# Designing a minibinder against a Bacteroidota DNA alkylation repair enzyme

The target is a DNA alkylation repair enzyme from Bacteroidota, or possibly one domain of it: MNDVHETIKEIKAKFRLYMNGVISQSMRDKGMGYKLNFGIEYPRIKEIAAGYQPDHELAQALWKEDIRECKIMAGLLQPADTFYREIAEIWIEDMRYPELAEYTVMNLFQRLPYASEVVFCWMADEREYFQLCGFLLMARLLMQGMVLNERSEEEFLDQALTAVEGDTSFVQRAAATALQKYGQQSRQNMRKLSKPLIMLSKSARAEAHALAAEIKNAIEYSM

The starting design is an 87-residue minibinder: MTEEELEDYIARGISPFETREEAVEELARLRRGRREYYQLVVDAVDAGASREEIERLRAIYQLYYALLHAGDSGPLLRRLFRRVVRR

Here is the predicted structure of the unmutated complex.
Amino acid sequence: MNDVHETIKEIKAKFRLYMNGVISQSMRDKGMGYKLNFGIEYPRIKEIAAGYQPDHELAQALWKEDIRECKIMAGLLQPADTFYREIAEIWIEDMRYPELAEYTVMNLFQRLPYASEVVFCWMADEREYFQLCGFLLMARLLMQGMVLNERSEEEFLDQALTAVEGDTSFVQRAAATALQKYGQQSRQNMRKLSKPLIMLSKSARAEAHALAAEIKNAIEYSM
Amino acid sequence: MTEEELEDYIARGISPFETREEAVEELARLRRGRREYYQLVVDAVDAGASREEIERLRAIYQLYYALLHAGDSGPLLRRLFRRVVRR
Repeated sequence: MNDVHETIKEIKAKFRLYMNGVISQSMRDKGMGYKLNFGIEYPRIKEIAAGYQPDHELAQALWKEDIRECKIMAGLLQPADTFYREIAEIWIEDMRYPELAEYTVMNLFQRLPYASEVVFCWMADEREYFQLCGFLLMARLLMQGMVLNERSEEEFLDQALTAVEGDTSFVQRAAATALQKYGQQSRQNMRKLSKPLIMLSKSARAEAHALAAEIKNAIEYSM
Repeated sequence: MTEEELEDYIARGISPFETREEAVEELARLRRGRREYYQLVVDAVDAGASREEIERLRAIYQLYYALLHAGDSGPLLRRLFRRVVRR
């Protein structure tokens, strides 16, 4: 306990050394309401984290802090093999800003041994931050080369195409990202998206229409 | 706690308190409870506790979290919290 507490004090001192009050205030003005926000850019946070060994107790103590940089650091330092699904879901329930979901999926969730199982549960969850993490995680797993069987592919496409026409902008964008990665995996996958993308491009919803174009362009340029 | 956080807490109609000092104390108590119950959930999961025990602890954690971030439902959630979290 004392070692973890003193380690967190050391980490916070490094955050104070690199803090950017202008950036921090800008984030707060845009609605980011952590107790503390040091305004530190991600590459610096990652550099600071590299000075510490992954450690379950430390990462959990960091997550308990209502501090932007501590929560990002928690994802960097949490070992995947000691991060059980129950705690992952509490982390998602705690998320109030899409930025944290993006970092946490990138830094931790994509490495979870159960990631391919939970990703379908999270995409289908009614809660928007679960959907956000689910689509971001799917995008990462597809980038890693995960191959969907016929049933999983049908489920993913149904969930993602529905979400692109949904009501929550950050979920729409995450679903679009997952569709991009799916289409980029192969020409066969790209062709499977042809009709769905045409239907999305006819959507009366402006964001869905714009996202259809973005998905198509991203896939075509990568092929 | 920041001045903005306290004012937001009060403005959301979650202030059943007569004074600012009482609101500050209650927020501190809620934050401490949230941190303590988060740790209890982690400890229970790590020890392989029953699903029922983990769910009980998680529910209490969720009530603390909801009270800290509640909007129009704050007074109702506070009443429910006091009935759930008793010895």

The site is mostly helical. The binder's second helix lies against target residues that include His56, Gln60, Trp63, Lys64, Ile87, Ile90 and Trp91. Its third helix meets the target's Ile90, the acidic pair Glu93 and Asp94, and the loop residue Arg96. Every structure and every effect on binding described here is computed by a predictive model, and none is measured.

## 1. Arg58Asn

Binder Arg58, in the third helix, rests against target Ile90 and forms a salt bridge with Glu93, although it also lies near the target's positive Arg127. With asparagine here, predicted affinity is far lower than for the starting design, which remains the current lead.

The model no longer places the binder with confidence. A short, neutral side chain probably cannot replace either the ion pair or the nonpolar contact of arginine's long stem.

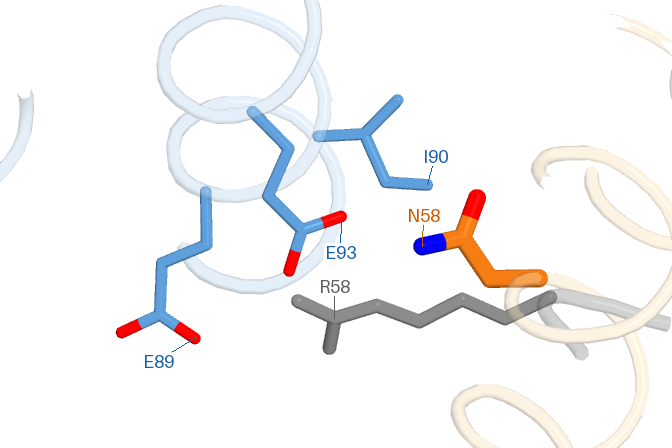
Arg58Asn laid onto the earlier pose near target Glu89, Ile90 and Glu93, with the old side chain gray, the new one orange and target residues blue. These views use one predicted model apiece and draw its polar contacts as dashes; a bond that most other predictions lack is treated as absent in the text.

## 2. Tyr65Glu

Further along the third helix, Tyr65 lies against target Asp94 and hydrogen-bonds to its backbone. The glutamate design scores far below the current lead and is set aside.

No reliable binding arrangement emerges. The edit removes an aromatic surface and brings a negative charge toward the target's Glu93 and Asp94, and either change could account for the loss.

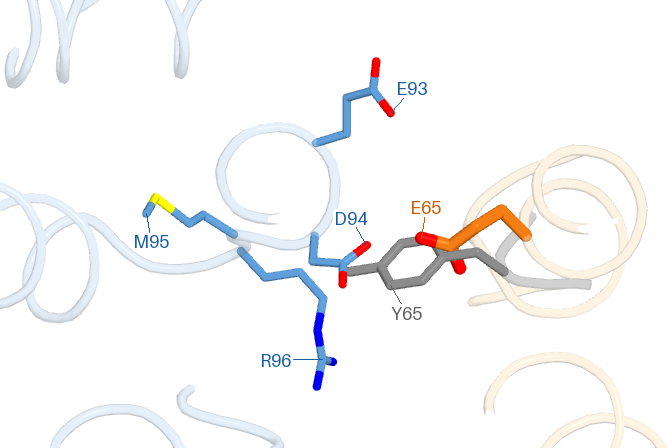
Tyr65Glu laid onto the earlier pose beside target Glu93, Asp94, Met95 and Arg96.

## 3. Gln39Glu

Gln39, in the binder's second helix, hydrogen-bonds to target Lys64. Replacing its amide with a carboxylate is expected to reduce affinity sharply, so glutamine stays.

The binder's position becomes uncertain. An acid beside a lysine might seem a natural match, and the contacts do not explain the result.

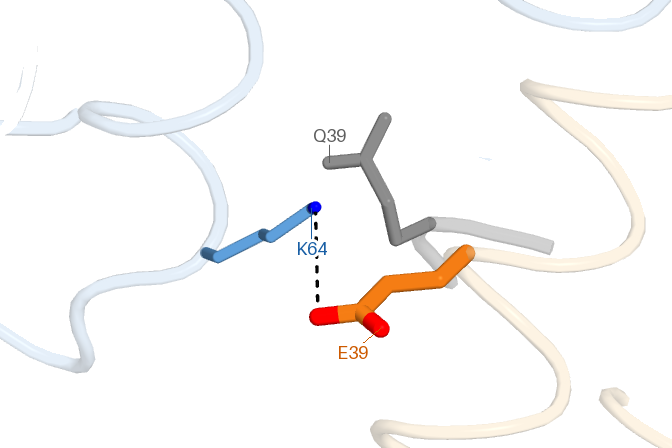
Gln39Glu with target Lys64.

## 4. Glu5Asn

Glu5 sits in the binder's first helix and makes no consistent contact with the target. With asparagine in its place, predicted binding is stronger, and this design becomes the current lead.

Asn5 has no lasting partner either. Elsewhere, binder Arg31 now rests against target Lys35 despite their like charges, and binder Arg35 meets target Lys64. The benefit may be indirect, through a small shift in how the binder sits.

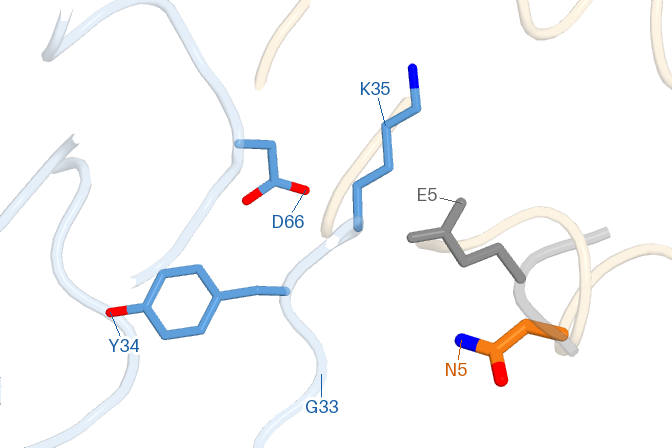
Glu5Asn with target Gly33, Tyr34, Lys35 and Asp66.

## 5. Val41Trp

Val41, in the second helix, makes a hydrophobic contact with target Ile90. Tryptophan here is computed to be strongly unfavorable, and the current lead keeps valine.

The model cannot settle on a complex. Binder Tyr38, Arg58 and Tyr61 also gather around target Ile90, so there is probably too little room for an indole ring.

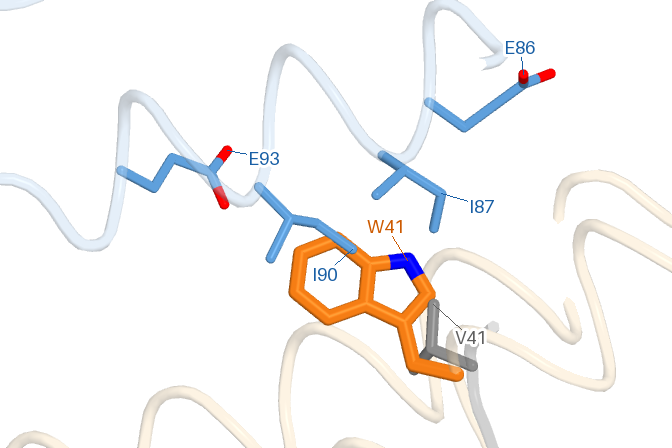
Val41Trp laid onto the earlier pose near target Glu86, Ile87, Ile90 and Glu93.

## 6. Arg31Phe

Arg31, in the second helix, touches target Lys35, placing like charges close together. The phenylalanine design has far lower predicted affinity and is dropped.

Its docking is too uncertain to yield contacts. Relief of charge repulsion does not predict this result. Perhaps this spot needs a flexible, polar side chain that can turn toward water.

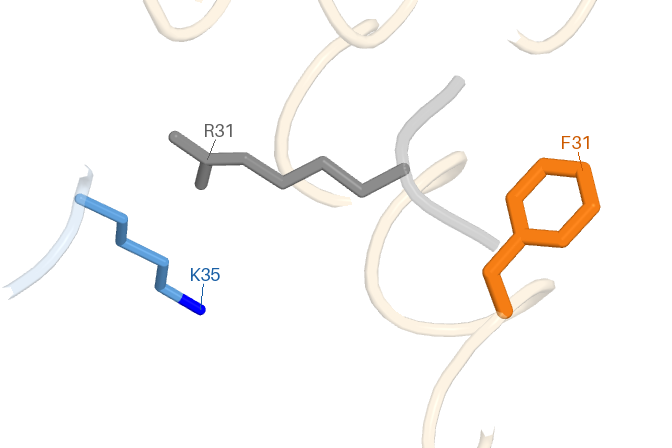
Arg31Phe laid onto the earlier pose beside target Lys35.

## 7. Tyr65Phe

In the current lead, Tyr65 lies against target Asp94 and hydrogen-bonds to both that residue's backbone and Arg96. Removing its hydroxyl is expected to enhance affinity. The edit is carried forward alongside Glu5Asn.

Phe65 gives up the hydrogen bonds and rests against target Asp94 and Arg96. The ring therefore seems to be the useful part. A hydroxyl must shed water to enter an interface, and its new bonds may not repay that cost.

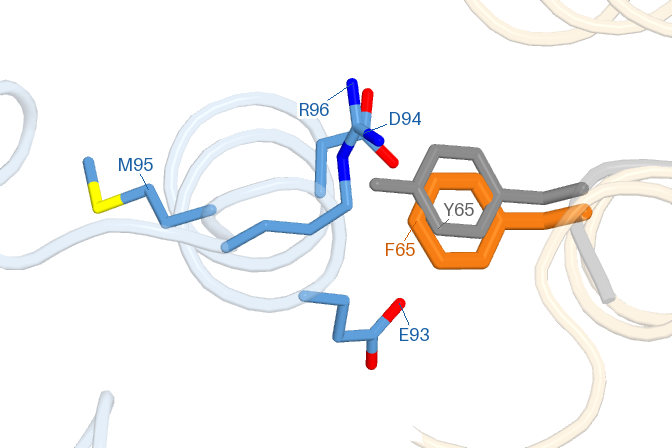
Tyr65Phe among target Glu93, Asp94, Met95 and Arg96.

## 8. Gln62Arg

Gln62, in the third helix, hydrogen-bonds to target Glu93. The arginine design scores above the current lead and replaces it.

Arg62 forms salt bridges with target Glu93 and Asp94, lies along Glu93 and hydrogen-bonds to its backbone. A long, positive side chain likely suits this acidic patch because it can engage both neighboring carboxylates at once.

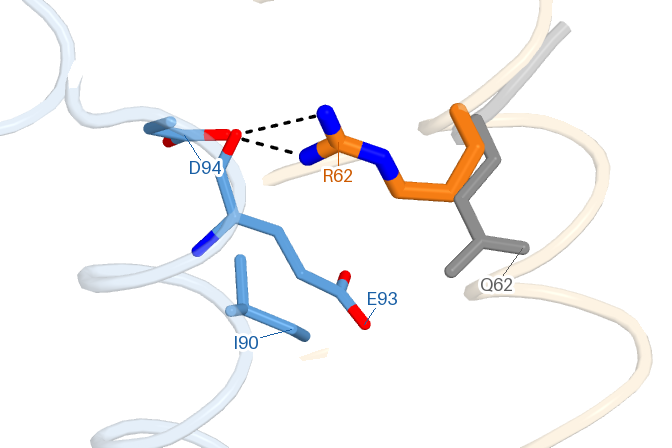
Gln62Arg with target Ile90, Glu93 and Asp94.

## 9. Phe65Leu

The ring of binder Phe65 contacts target Asp94 and Arg96. With leucine, predicted binding is weaker, so phenylalanine is retained.

Leu65 touches target Glu93 and Asp94 but not Arg96. Binder Arg34 and Arg62 lose their hydrogen bonds to the target backbone, and Tyr61 loses its packing with Asp94. Binder Arg35 and Arg62 also approach like charges on the target. A flat ring may span Asp94 and Arg96 better than a branched chain, steadying the surrounding contacts.

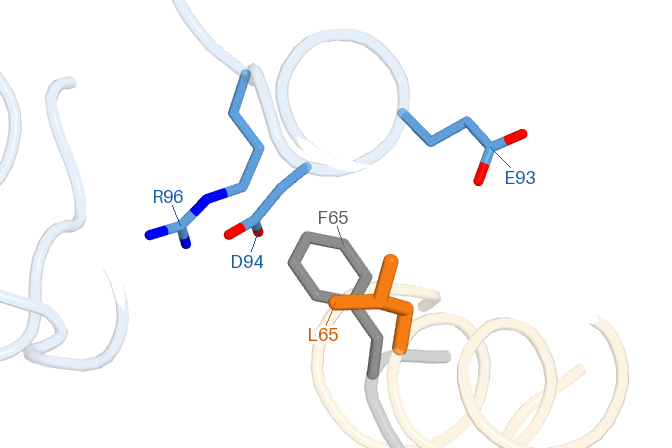
Phe65Leu with target Glu93, Asp94 and Arg96.

## 10. Phe65Trp

This edit enlarges the binder ring that lies against target Asp94 and Arg96. Predicted affinity is essentially unchanged, and the current lead keeps Phe65.

Trp65 preserves both contacts and adds a hydrogen bond to Asp94, while binder Arg62 loses its bond to the backbone of target Glu93. These changes may cancel. The position appears to accept aromatic rings of different sizes.

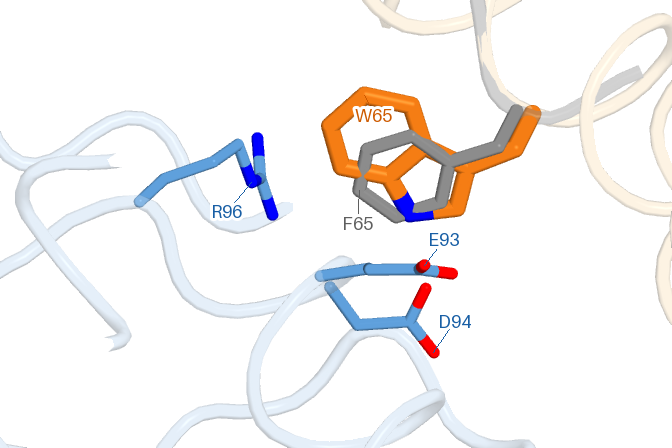
Phe65Trp with target Glu93, Asp94 and Arg96.

## 11. Arg62Ser

Binder Arg62 pairs with target Glu93 and Asp94 and bonds to the Glu93 backbone. Serine is computed to be unfavorable and is not adopted.

Ser62 only grazes Glu93. It lacks both the reach and the charge for the salt bridges, which likely explains the decline.

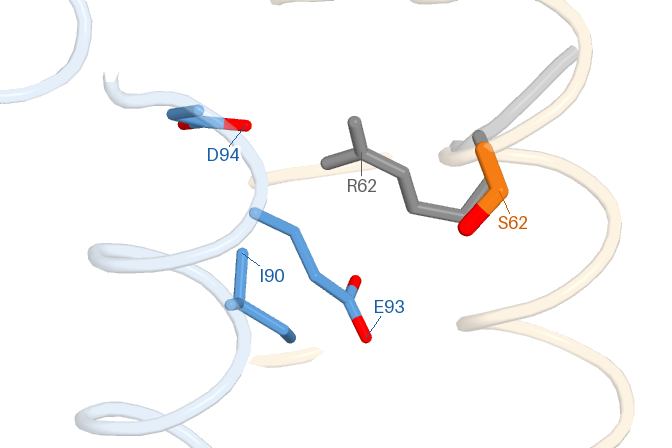
Arg62Ser with target Ile90, Glu93 and Asp94.

## 12. Tyr38Trp

Tyr38, in the second helix, nestles among target Trp63, Lys64, Ile90 and Trp91 and hydrogen-bonds to Gln60 and Trp91. Predicted binding is much weaker with tryptophan, leaving the current lead in place.

The model finds no dependable fit. This pocket probably matches tyrosine closely, whereas an indole is bulkier and cannot reproduce the hydroxyl's bonding geometry.

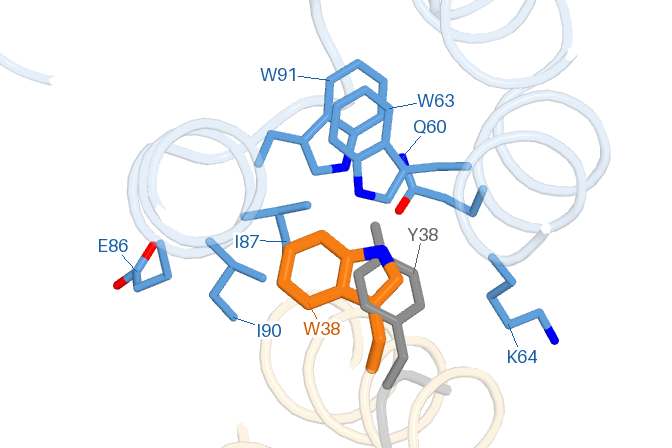
Tyr38Trp laid onto the earlier pose among target Gln60, Trp63, Lys64, Glu86, Ile87, Ile90 and Trp91.

## 13. Arg35Lys

In the current lead, Arg35 of the second helix only brushes target Lys64. The lysine design scores about level with it, and arginine stays.

The binder's new lysine lies against target Lys64 and forms a salt bridge with target Glu65. That this brings no clear gain suggests a peripheral position, where water weakens ion pairs.

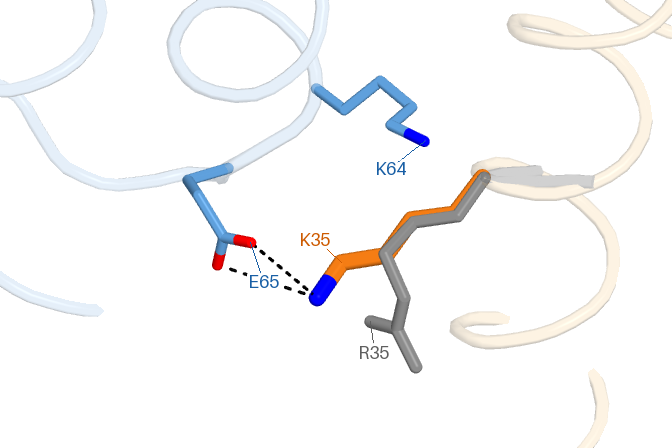
Binder Arg35Lys with target Lys64 and Glu65.

## 14. Thr2Gln

Thr2 lies in a loop at the binder's N-terminus, with no persistent target contact. Glutamine is computed to be roughly neutral and is not carried forward.

Gln2 likewise finds no regular partner, which fits the lack of effect. Elsewhere, binder Arg35 moves near the like charge of target Lys64, at no evident cost.

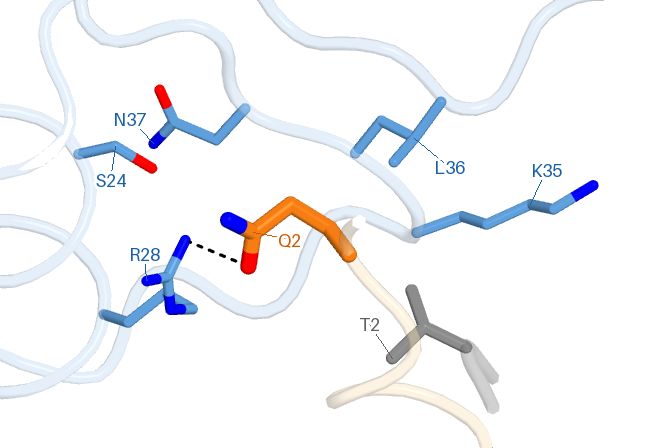
Thr2Gln, with the old binder laid onto the new pose, shown with target Ser24, Arg28, Lys35, Leu36 and Asn37.

## 15. Tyr61His

Tyr61, in the third helix, lies against target Ile90 and Asp94 and hydrogen-bonds to Asp94. Histidine is expected to reduce affinity greatly, so tyrosine is kept.

His61 makes only faint contact with either residue. Binder Arg62 also loses its salt bridge to Asp94 and its bond to the Glu93 backbone, and a new salt bridge from binder Arg34 to Asp94 does not compensate. Tyrosine's longer reach probably fills this space and supports its neighbor's contacts.

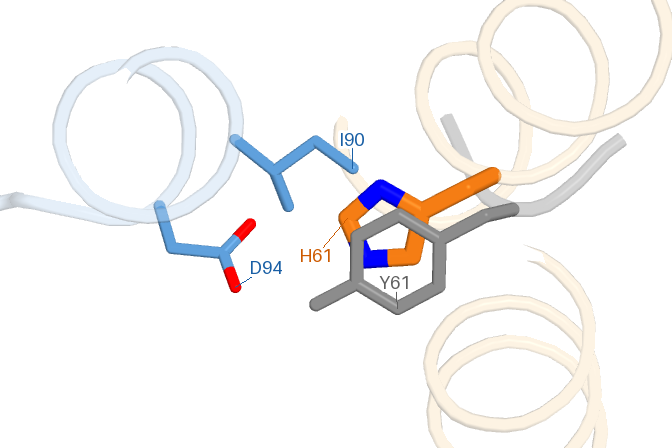
Tyr61His with target Ile90 and Asp94.

## 16. Arg62Thr

Here threonine replaces the binder arginine that bridges target Glu93 and Asp94. Predicted affinity is lower, and the current lead stands.

Like serine, Thr62 scarcely reaches Glu93. Together with the glutamine comparison, this suggests that hydrogen-bonding ability alone cannot match a long, positive side chain.

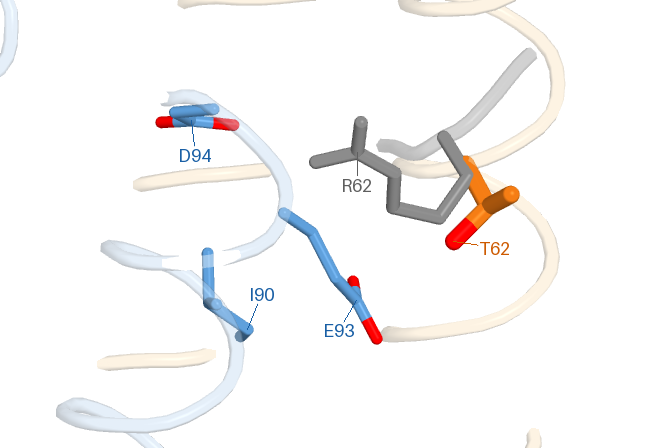
Arg62Thr with target Ile90, Glu93 and Asp94.

## What this target wants from a binder

The best design overall combines Glu5Asn, Tyr65Phe and Gln62Arg. Its predicted binding is far stronger than that of the starting design, and its interface is modelled with confidence.

Final sequence: MTEENLEDYIARGISPFETREEAVEELARLRRGRREYYQLVVDAVDAGASREEIERLRAIYRLYFALLHAGDSGPLLRRLFRRVVRR

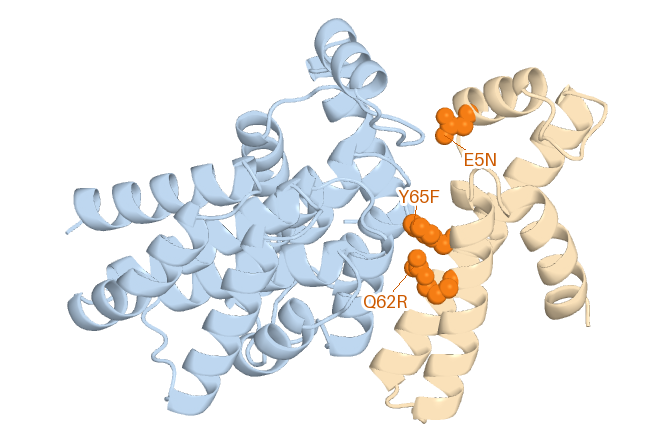
The final complex, with the target pale blue, the binder pale orange and the side chains that differ from the start as orange spheres.

On the binder's second helix, the predictions favor a close fit: Tyr38 in the pocket by target Trp63 and Trp91, compact Val41 against Ile90, and neutral Gln39 at Lys64. They also favor keeping Arg31 beside target Lys35. Binder Arg34, Val42, Val45, Asp46 and His69 add to the interface, but their preferences are untested.

On the third helix, the predictions favor long, positive side chains at 58 and 62, facing the target's acidic patch. They favor tyrosine at 61 and an aromatic ring at 65, where phenylalanine and tryptophan fare about equally. At the margins, asparagine is preferred to glutamate at binder position 5, while positions 2 and 35 tolerate the substitutions tried.

The predictions argue against tryptophan at binder positions 38 and 41, phenylalanine at 31, glutamate at 39 and 65, leucine at 65, and shorter side chains at 58, 61 and 62.